User: Which surface of the target does this nanobody cover? The target is a type II toxin-antitoxin system HicB family antitoxin from a Chloroflexota bacterium.

Target: MNPQHYSMLIQWDDEDNIYIVSIPELKLKTHGKTYDEAVKNALEVIELWLEVATSDGRPIPPPQKYVA

Starting nanobody: QVQLVESGGGLVQAGGSLRLSCAVSGRTSLIFSHGWFRQAPGKEREFVATIIVAIDYALYADSVKGRFTISRDTAKNMVFLQMNSLKIEDTALYYCAVSKNGGSRDQSEVSQYDYWGQGTQVTVSS

The predicted pose of the binder on its target:
């Protein structure tokens, strides 16, 4: 499963002055101080989630398809 | 600004058990992981266990696997370390710590943790 195929919603959080990244297919969130850091952290969390899911036998939701 | 207060340390015989608690308060948003580290005299602070909140996954140092268990009571903002089959070499000052860094790969590294408690002493005697 390619981590870069999962969806990301990136939003600015005024309370903590940080970018929040949500990954809806996996129900994950993480964050970063810059846009680039937020995306990098999100990819790391997706990759770890996939490793754990494989090891634990958790179902792996597929990435959402783009629909025009 | 997260405040961490450890408790539950003490003197215990080898082979015994102890349960450490960490009360977590303050600004608890964006906590990525809760960690336990320990430091014996003359040694560097070493990783014991962490739980990564987003994926509900615990990671342990090889030296404690099968003997120690990290857990959380989310409603009470408490983190626990259950220590079983204690050995003399487990003697150390035990710290709980919080990471708010969103990157997951180095959660066994001291440098990933932003907030630290003052520690609770665990002493294992023969």
């Amino acid at each position: 499963m390619n981590p870069q195929h999962y969806s990301m919603l990136i939003q600015w959080d005024d309370e903590d002055n940080i970018y929040i990244v949500s990954i809806p297919e996996l129900k994950l969130k993480t964050h970063g101080k810059t846009y680039d850091e937020a995306v990098k952290n999100a990819l790391e969390v997706i990759e770890l989630w996939l490793e754990v899911a494989t090891s634990d036998g958790r179902p792996i939701p597929p990435p959402q398809k783009y629909v025009a | 600004q997260v405040q961490l207060v450890e408790s539950g340390g003490g003197l215990v015989q080898a082979g015994g058990s102890l349960r450490l608690s960490c009360a977590v308060s303050g600004r608890t948003s964006l906590i990525f992981s809760h960690g336990w580290f320990r430091q014996a005299p003359g040694k560097e602070r070493e990783f014991v266990a962490t739980i990564i909140v987003a994926i509900d996954y615990a990671l342990y140092a090889d030296s404690v696997k099968g003997r120690f268990t990290i857990s959380r009571d989310t409603a009470k903002n408490m983190v626990f370390l259950q220590m079983n089959s204690l050995k003399i070499e487990d003697t150390a000052l035990y710290y709980c710590a919080v990471s708010k860094n969103g990157g997951s790969r180095d959660q066994s590294e001291v440098s990933q943790y932003d907030y630290w408690g003052q520690g609770t002493q665990v002493t294992v005697s023969s």

Model: It covers a target helix, from Asn41 to Val52, neighboring strands carrying Ile18, Thr30 and His31, and an acidic loop with Glu15 and Asp16. Numbering is sequential along each chain, without an antibody scheme. All structures and binding changes here are computed, not measured.

User: In the binder's CDR3, Gly103 only grazes target Asn41 and Glu44. Suppose someone changes glycine 103 to tyrosine. Is that an upgrade?

Model: No, a large predicted downgrade. The ring rests against Glu44, but binder Ser29 loses its hydrogen bond to target Asp16. The loop probably needs glycine's small size or flexibility.

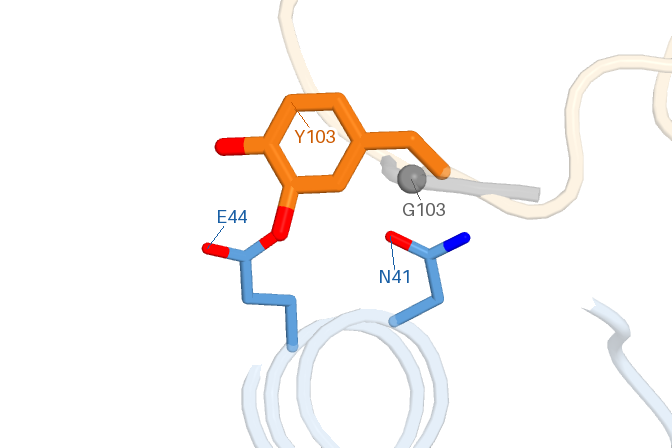
Glycine 103 to tyrosine beside Asn41 and Glu44, with the old side chain gray, the new one orange and target residues blue. In every panel, a dashed line is a polar contact in that particular model; the discussion ignores those that don't recur across predictions.

User: Ser29, in CDR1, hydrogen-bonds to target Asp16. Does binding survive serine 29 to proline intact?

Model: No, it is predicted to weaken. Proline makes no lasting target contact. It cannot donate a hydrogen bond, and its ring may constrain the loop.

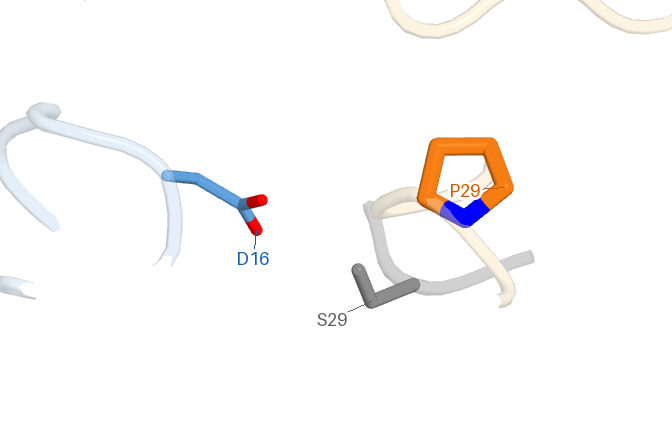
Serine 29 to proline, with target Asp16.

User: The backbone of CDR3's Gly102 hydrogen-bonds to target Thr30. Describe how the glycine 102 to serine variant binds compared with the running best.

Model: Far more weakly, in the prediction. Serine hydrogen-bonds to target Thr30 and Asn41, but the backbone bond goes, as do CDR1's hydrogen bonds to the acidic loop. Even a small side chain may shift the binder.

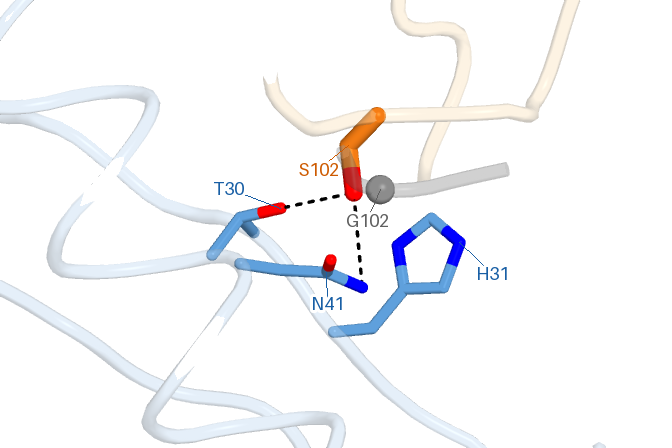
Glycine 102 to serine, with target Thr30, His31 and Asn41.

User: Ile55, in CDR2, packs against target Leu48 and Trp49, and its backbone bonds to target Arg58. Would binding be better or worse after isoleucine 55 to tyrosine?

Model: Much worse, as modelled. Tyrosine keeps that packing, reaches target Leu28 and bonds to the backbone of target Val45, but the Arg58 bond and binder Ser29's bond disappear. This hydrophobic patch may fit a compact side chain better.

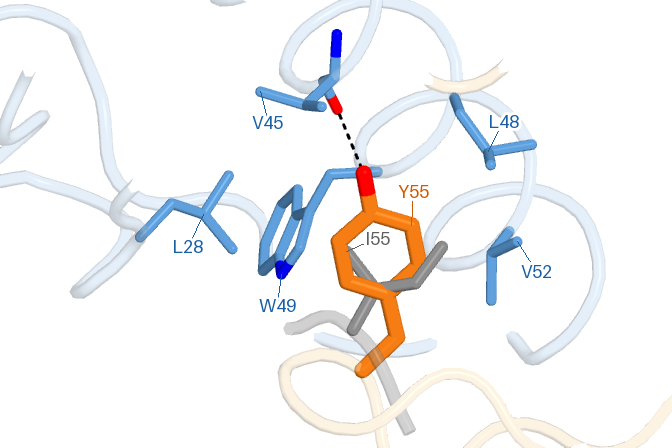
Isoleucine 55 to tyrosine, with target Leu28, Val45, Leu48, Trp49 and Val52.

User: Would serine 29 to asparagine disrupt binding, given serine's bond to target Asp16?

Model: No, predicted binding looks undisturbed. Asparagine's amide supplies the same bond, which may explain it, although binder Arg27 loses its bond to the backbone of target Glu15. The starting design remains the running best.

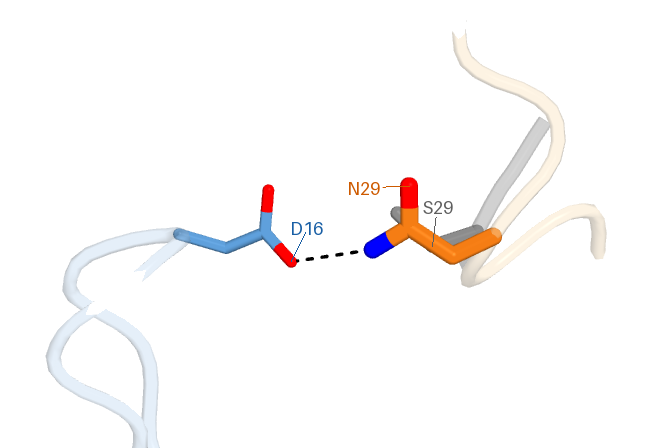
Serine 29 to asparagine, with target Asp16.

User: Phe32, in CDR1, leans on target Val45. Is swapping phenylalanine 32 to proline an upgrade?

Model: No, a predicted downgrade. Proline merely brushes target His31. Binder Ile52 and Ser104 gain packing on the helix, but binder Leu30 leaves target Asp16 and His31, suggesting that proline distorts CDR1.

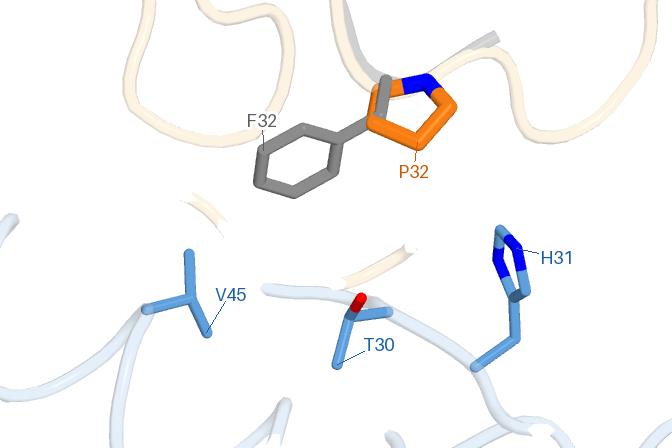
Phenylalanine 32 to proline, with target Thr30, His31 and Val45.

User: Does binding survive glycine 102 to tryptophan, at the site of the backbone bond to target Thr30?

Model: No, it is expected to weaken sharply. Tryptophan hardly meets target Thr30 and Asn41, the backbone bond is lost, and binder Ser29 and Phe32 lose their contacts. There seems to be no room for the ring.

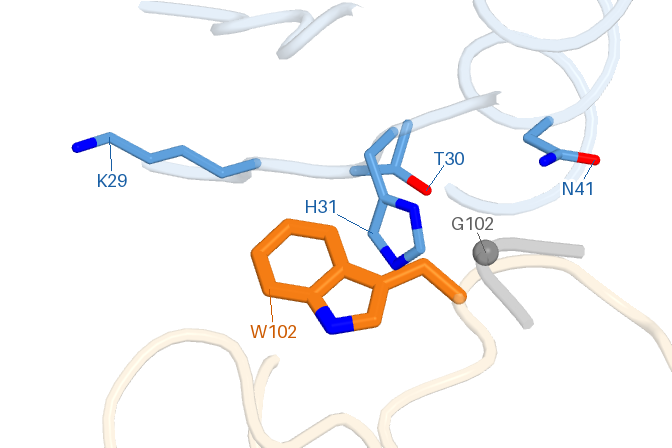
Glycine 102 to tryptophan, with target Lys29, Thr30, His31 and Asn41.

User: Leu30, in CDR1, sits against target Asp16, Ile18 and His31. How does the leucine 30 to tryptophan variant compare with the running best?

Model: It is predicted to bind about as well. Tryptophan spreads over target Ile18, Ile20, Lys29 and His31, and hydrogen-bonds to Asp13 and, through its backbone, His31. The site apparently accepts bulk, but the contacts don't explain why nothing is gained. Leucine stays.

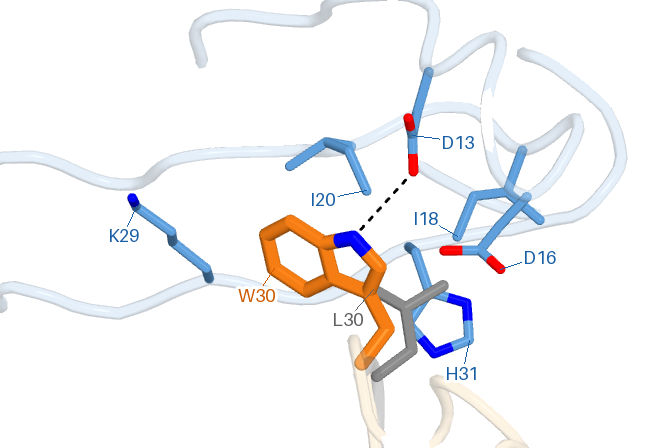
Leucine 30 to tryptophan, with target Asp13, Asp16, Ile18, Ile20, Lys29 and His31.

User: Would binding be better or worse after glycine 102 to leucine, again where the backbone holds target Thr30?

Model: Far worse, by prediction. Leucine packs against target Asn41, Glu44 and Val45, but the Thr30 bond goes and binder Ser29 and Leu30 release target Asp16. Helix packing seems a poor trade for a close approach to the strand.

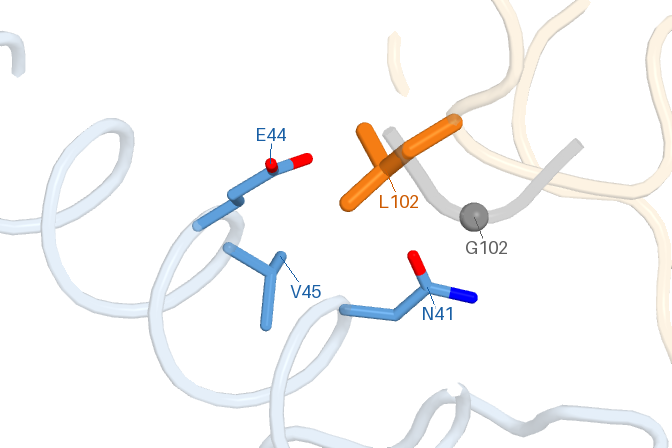
Glycine 102 to leucine, with the old binder laid onto the new pose and target Asn41, Glu44 and Val45 drawn.

User: Ser104, in CDR3, hydrogen-bonds with target Glu44. Would serine 104 to threonine disrupt binding?

Model: No, it enhances predicted binding, and this variant becomes the running best. Threonine keeps the bonding and packs against target Glu44, Val45 and Leu48, probably because it adds a methyl while retaining the hydroxyl. Binder Tyr57 also reaches Leu48. Binder Arg105 gains a backbone bond to Glu44 but sits near the like-charged target Lys40, and binder Ile55 loses its Arg58 bond.

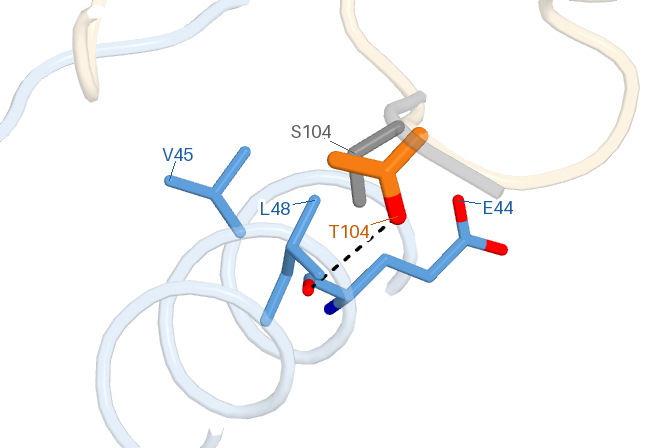
Serine 104 to threonine, with target Glu44, Val45 and Leu48.

User: With Thr104 in place, Ser29 only skims target Asp16. Suppose we change serine 29 to asparagine now. An upgrade?

Model: No, more of a wash in the model. Asparagine bonds to Asp16 while binder Arg27 loses its bond to the backbone of target Glu15, so the two may cancel. Serine stays.

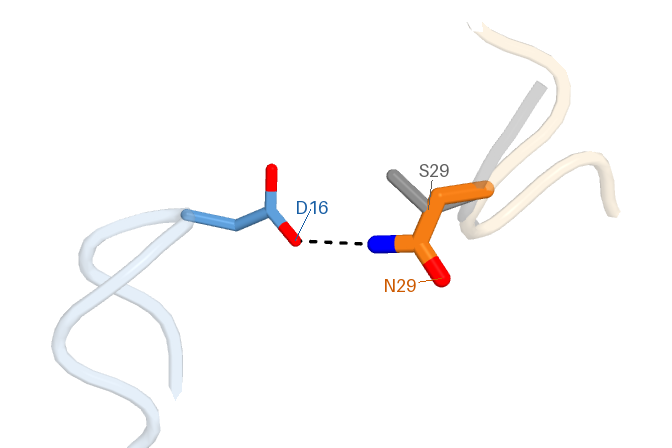
Serine 29 to asparagine in the Thr104 design, with target Asp16.

User: Phe32 still rests on target Val45. Does binding survive phenylalanine 32 to tyrosine?

Model: No, predicted binding falls steeply. Tyrosine still meets Val45, and binder Arg27 and Ile55 gain contacts, but binder Tyr57 leaves target Leu48 and Thr104 loses its bond to the backbone of target Glu44. The added hydroxyl may crowd the interface.

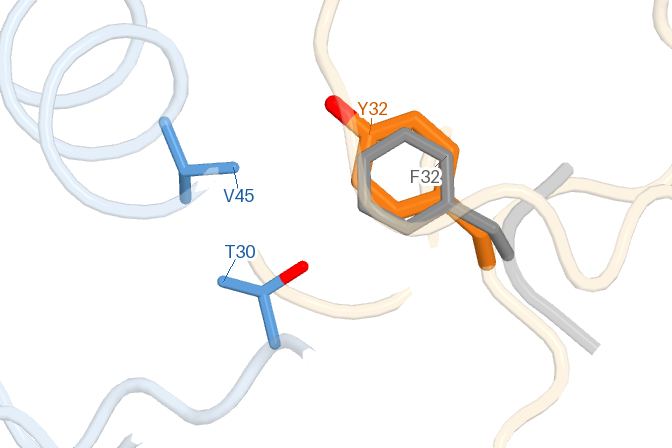
Phenylalanine 32 to tyrosine, with target Thr30 and Val45.

User: Asp106, in CDR3, has no lasting target contact. Describe how the aspartate 106 to glycine variant binds.

Model: More tightly than the running best, in the prediction, so it takes over with Thr104 retained. Glycine makes no steady contact either, but binder Arg105 moves away from target Lys40 and forms a salt bridge with target Glu47. Added flexibility, or one less negative charge near an acidic helix, could be responsible.

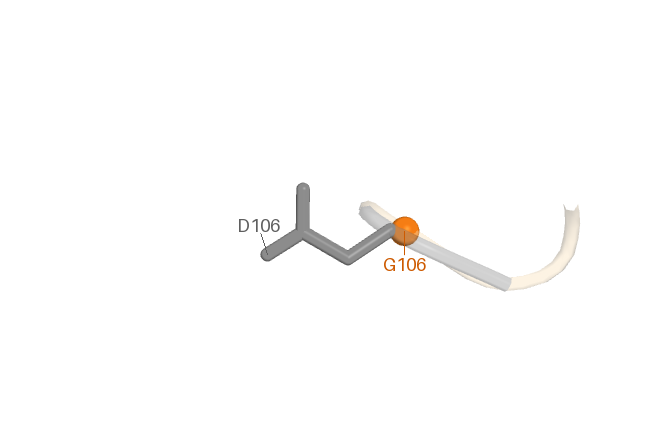
Aspartate 106 to glycine, with no target residue close enough to draw.

User: Would binding be better or worse after phenylalanine 32 to asparagine, replacing the ring against target Val45?

Model: Neither, it is expected to be similar. Asparagine just grazes target Thr30. Binder Ala54 takes up packing on Val45, perhaps compensating, while binder Ser29 regains its bond and Tyr57 leaves target Leu48. The ring seems dispensable, though Phe32 stays.

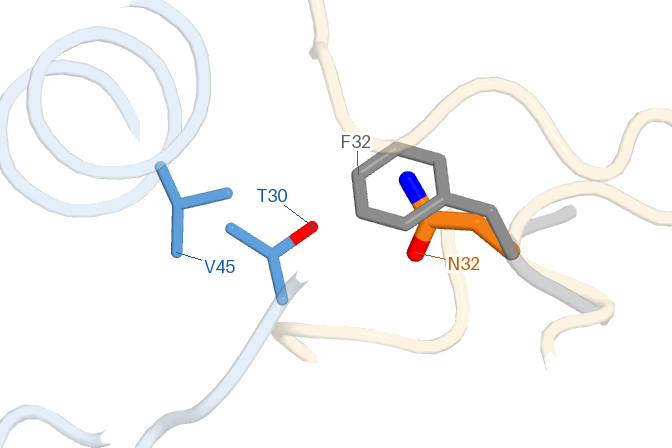
Phenylalanine 32 to asparagine, with target Thr30 and Val45.

User: Gln107, in CDR3, makes no steady target contact. Would glutamine 107 to lysine disrupt binding?

Model: No, modelled binding is about the same. Binder Ser29 regains its bond to target Asp16, but lysine finds no partner, so its charge probably adds little. Glutamine stays.

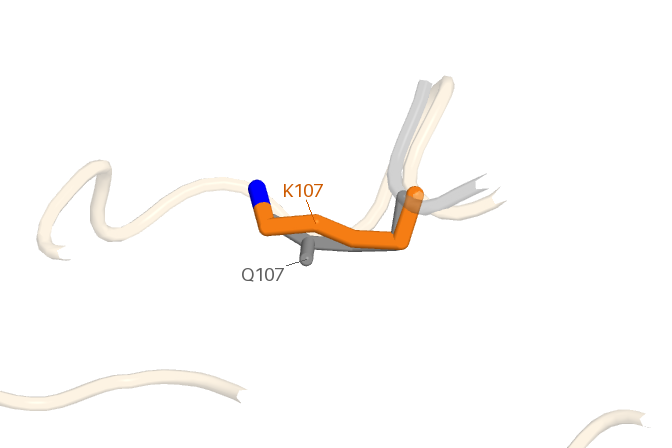
Glutamine 107 to lysine, with no target residue near enough to show.

User: Gly102 still bonds to target Thr30. With Thr104 and Gly106 present, is glycine 102 to leucine an upgrade?

Model: No, a large predicted downgrade. Leucine touches target Asn41, but the Thr30 bond goes, along with binder Thr104's bonds to target Glu44. Despite gains in the other loops, the side chain appears to unseat CDR3.

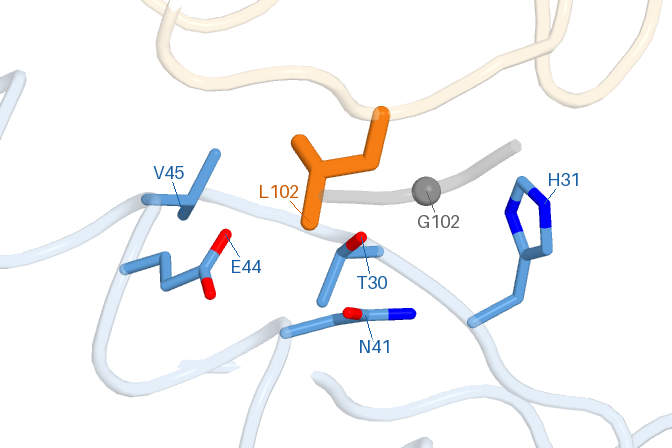
Glycine 102 to leucine in the Thr104 and Gly106 design, with target Thr30, His31, Asn41, Glu44 and Val45.

User: Ser33, in CDR1, has no persistent target contact. Does binding survive serine 33 to alanine intact?

Model: Yes, intact, as predicted. Alanine also stays clear of the target, so the hydroxyl probably contributes little. The running best is unchanged.

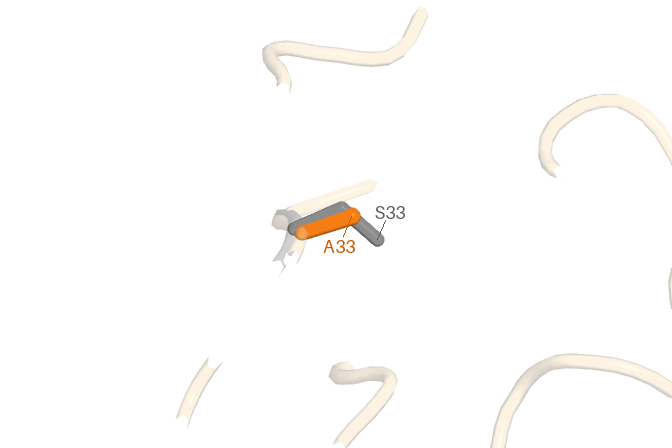
Serine 33 to alanine, with no target residue within drawing range.

User: Leu30 packs against target Asp16, Ile18 and His31. How does the leucine 30 to serine variant compare?

Model: It is predicted to bind more weakly than the running best. Ser30 and binder Ser29 both bond to Asp16, but the packing disappears. Since tryptophan is tolerated, nonpolar coverage is probably what counts here.

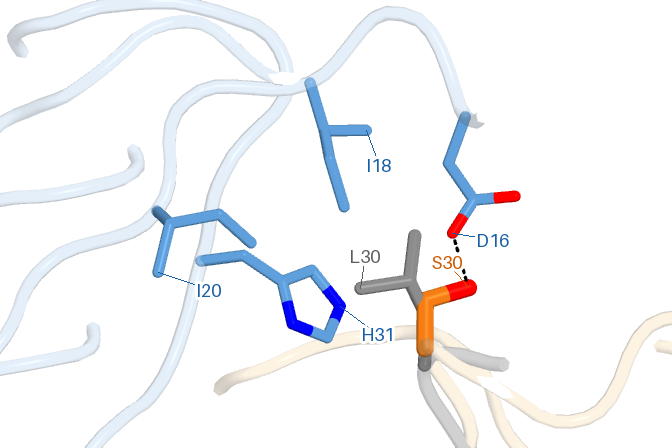
Leucine 30 to serine, with target Asp16, Ile18, Ile20 and His31.

User: In this running best, would glycine 102 to serine be better or worse, given glycine's backbone bond to target Thr30?

Model: Much worse, in the model. Serine bonds to target Thr30, Asn41 and the His31 backbone, yet the original backbone bond goes. Binder Phe32 and Tyr57 lose helix packing, and Thr104 loses its backbone bond to target Glu44. The new bonds seem to cost the wider fit.

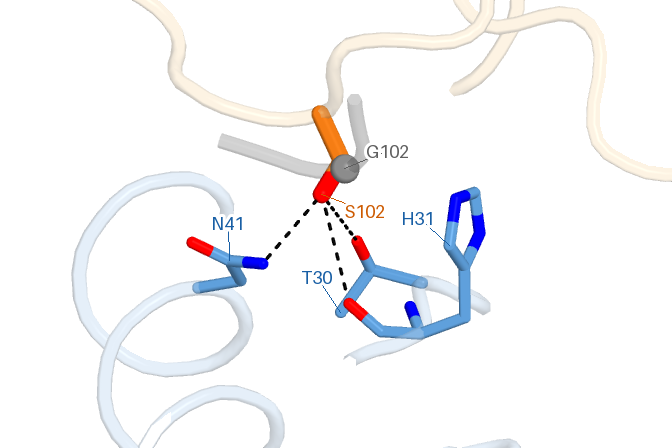
Glycine 102 to serine in the Thr104 and Gly106 design, with target Thr30, His31 and Asn41.

User: Which design is best overall?

Model: The one carrying serine 104 to threonine and aspartate 106 to glycine, which is predicted to bind far better than the start.

Final nanobody: QVQLVESGGGLVQAGGSLRLSCAVSGRTSLIFSHGWFRQAPGKEREFVATIIVAIDYALYADSVKGRFTISRDTAKNMVFLQMNSLKIEDTALYYCAVSKNGGTRGQSEVSQYDYWGQGTQVTVSS

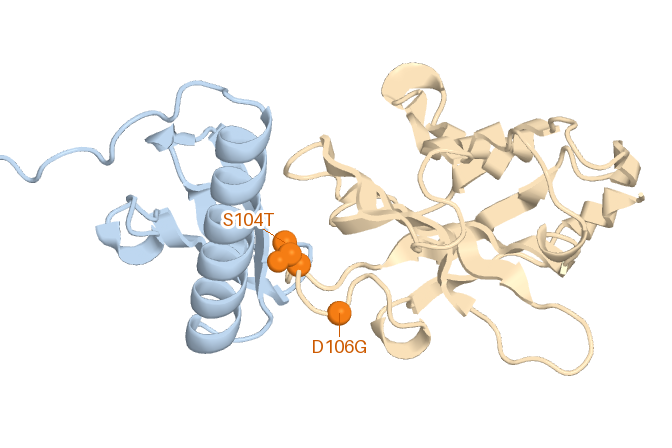
The whole final complex, with the target pale blue, the binder pale orange and the side chains that differ from the start as orange spheres.

User: What does this target want from a binder?

Model: The predictions favor a CDR3 lying close to the target, with the backbones of Lys100, Gly102 and Gly103 bonding to target His31, Thr30 and Asn41. They favor threonine at 104, combining hydrogen bonds to target Glu44 with packing on Val45 and Leu48, and glycine at 106, beside an Arg105 that pairs with target Glu47.

Elsewhere, they favor a sizeable hydrophobic residue at binder position 30 over target Ile18 and His31, and isoleucine at 55 against target Leu28, Leu48 and Trp49. Binder Tyr57 covers target Leu48 and Val52, and Arg27 pairs with target Asp16, though neither is varied here. Binder positions 29 and 32 tolerate asparagine, 33 alanine and 107 lysine.

They disfavor every replacement tried at binder Gly102, tyrosine at 32, 55 or 103, proline at 29 or 32, and serine at 30. Extra contacts seem to help only when the surrounding fit is preserved.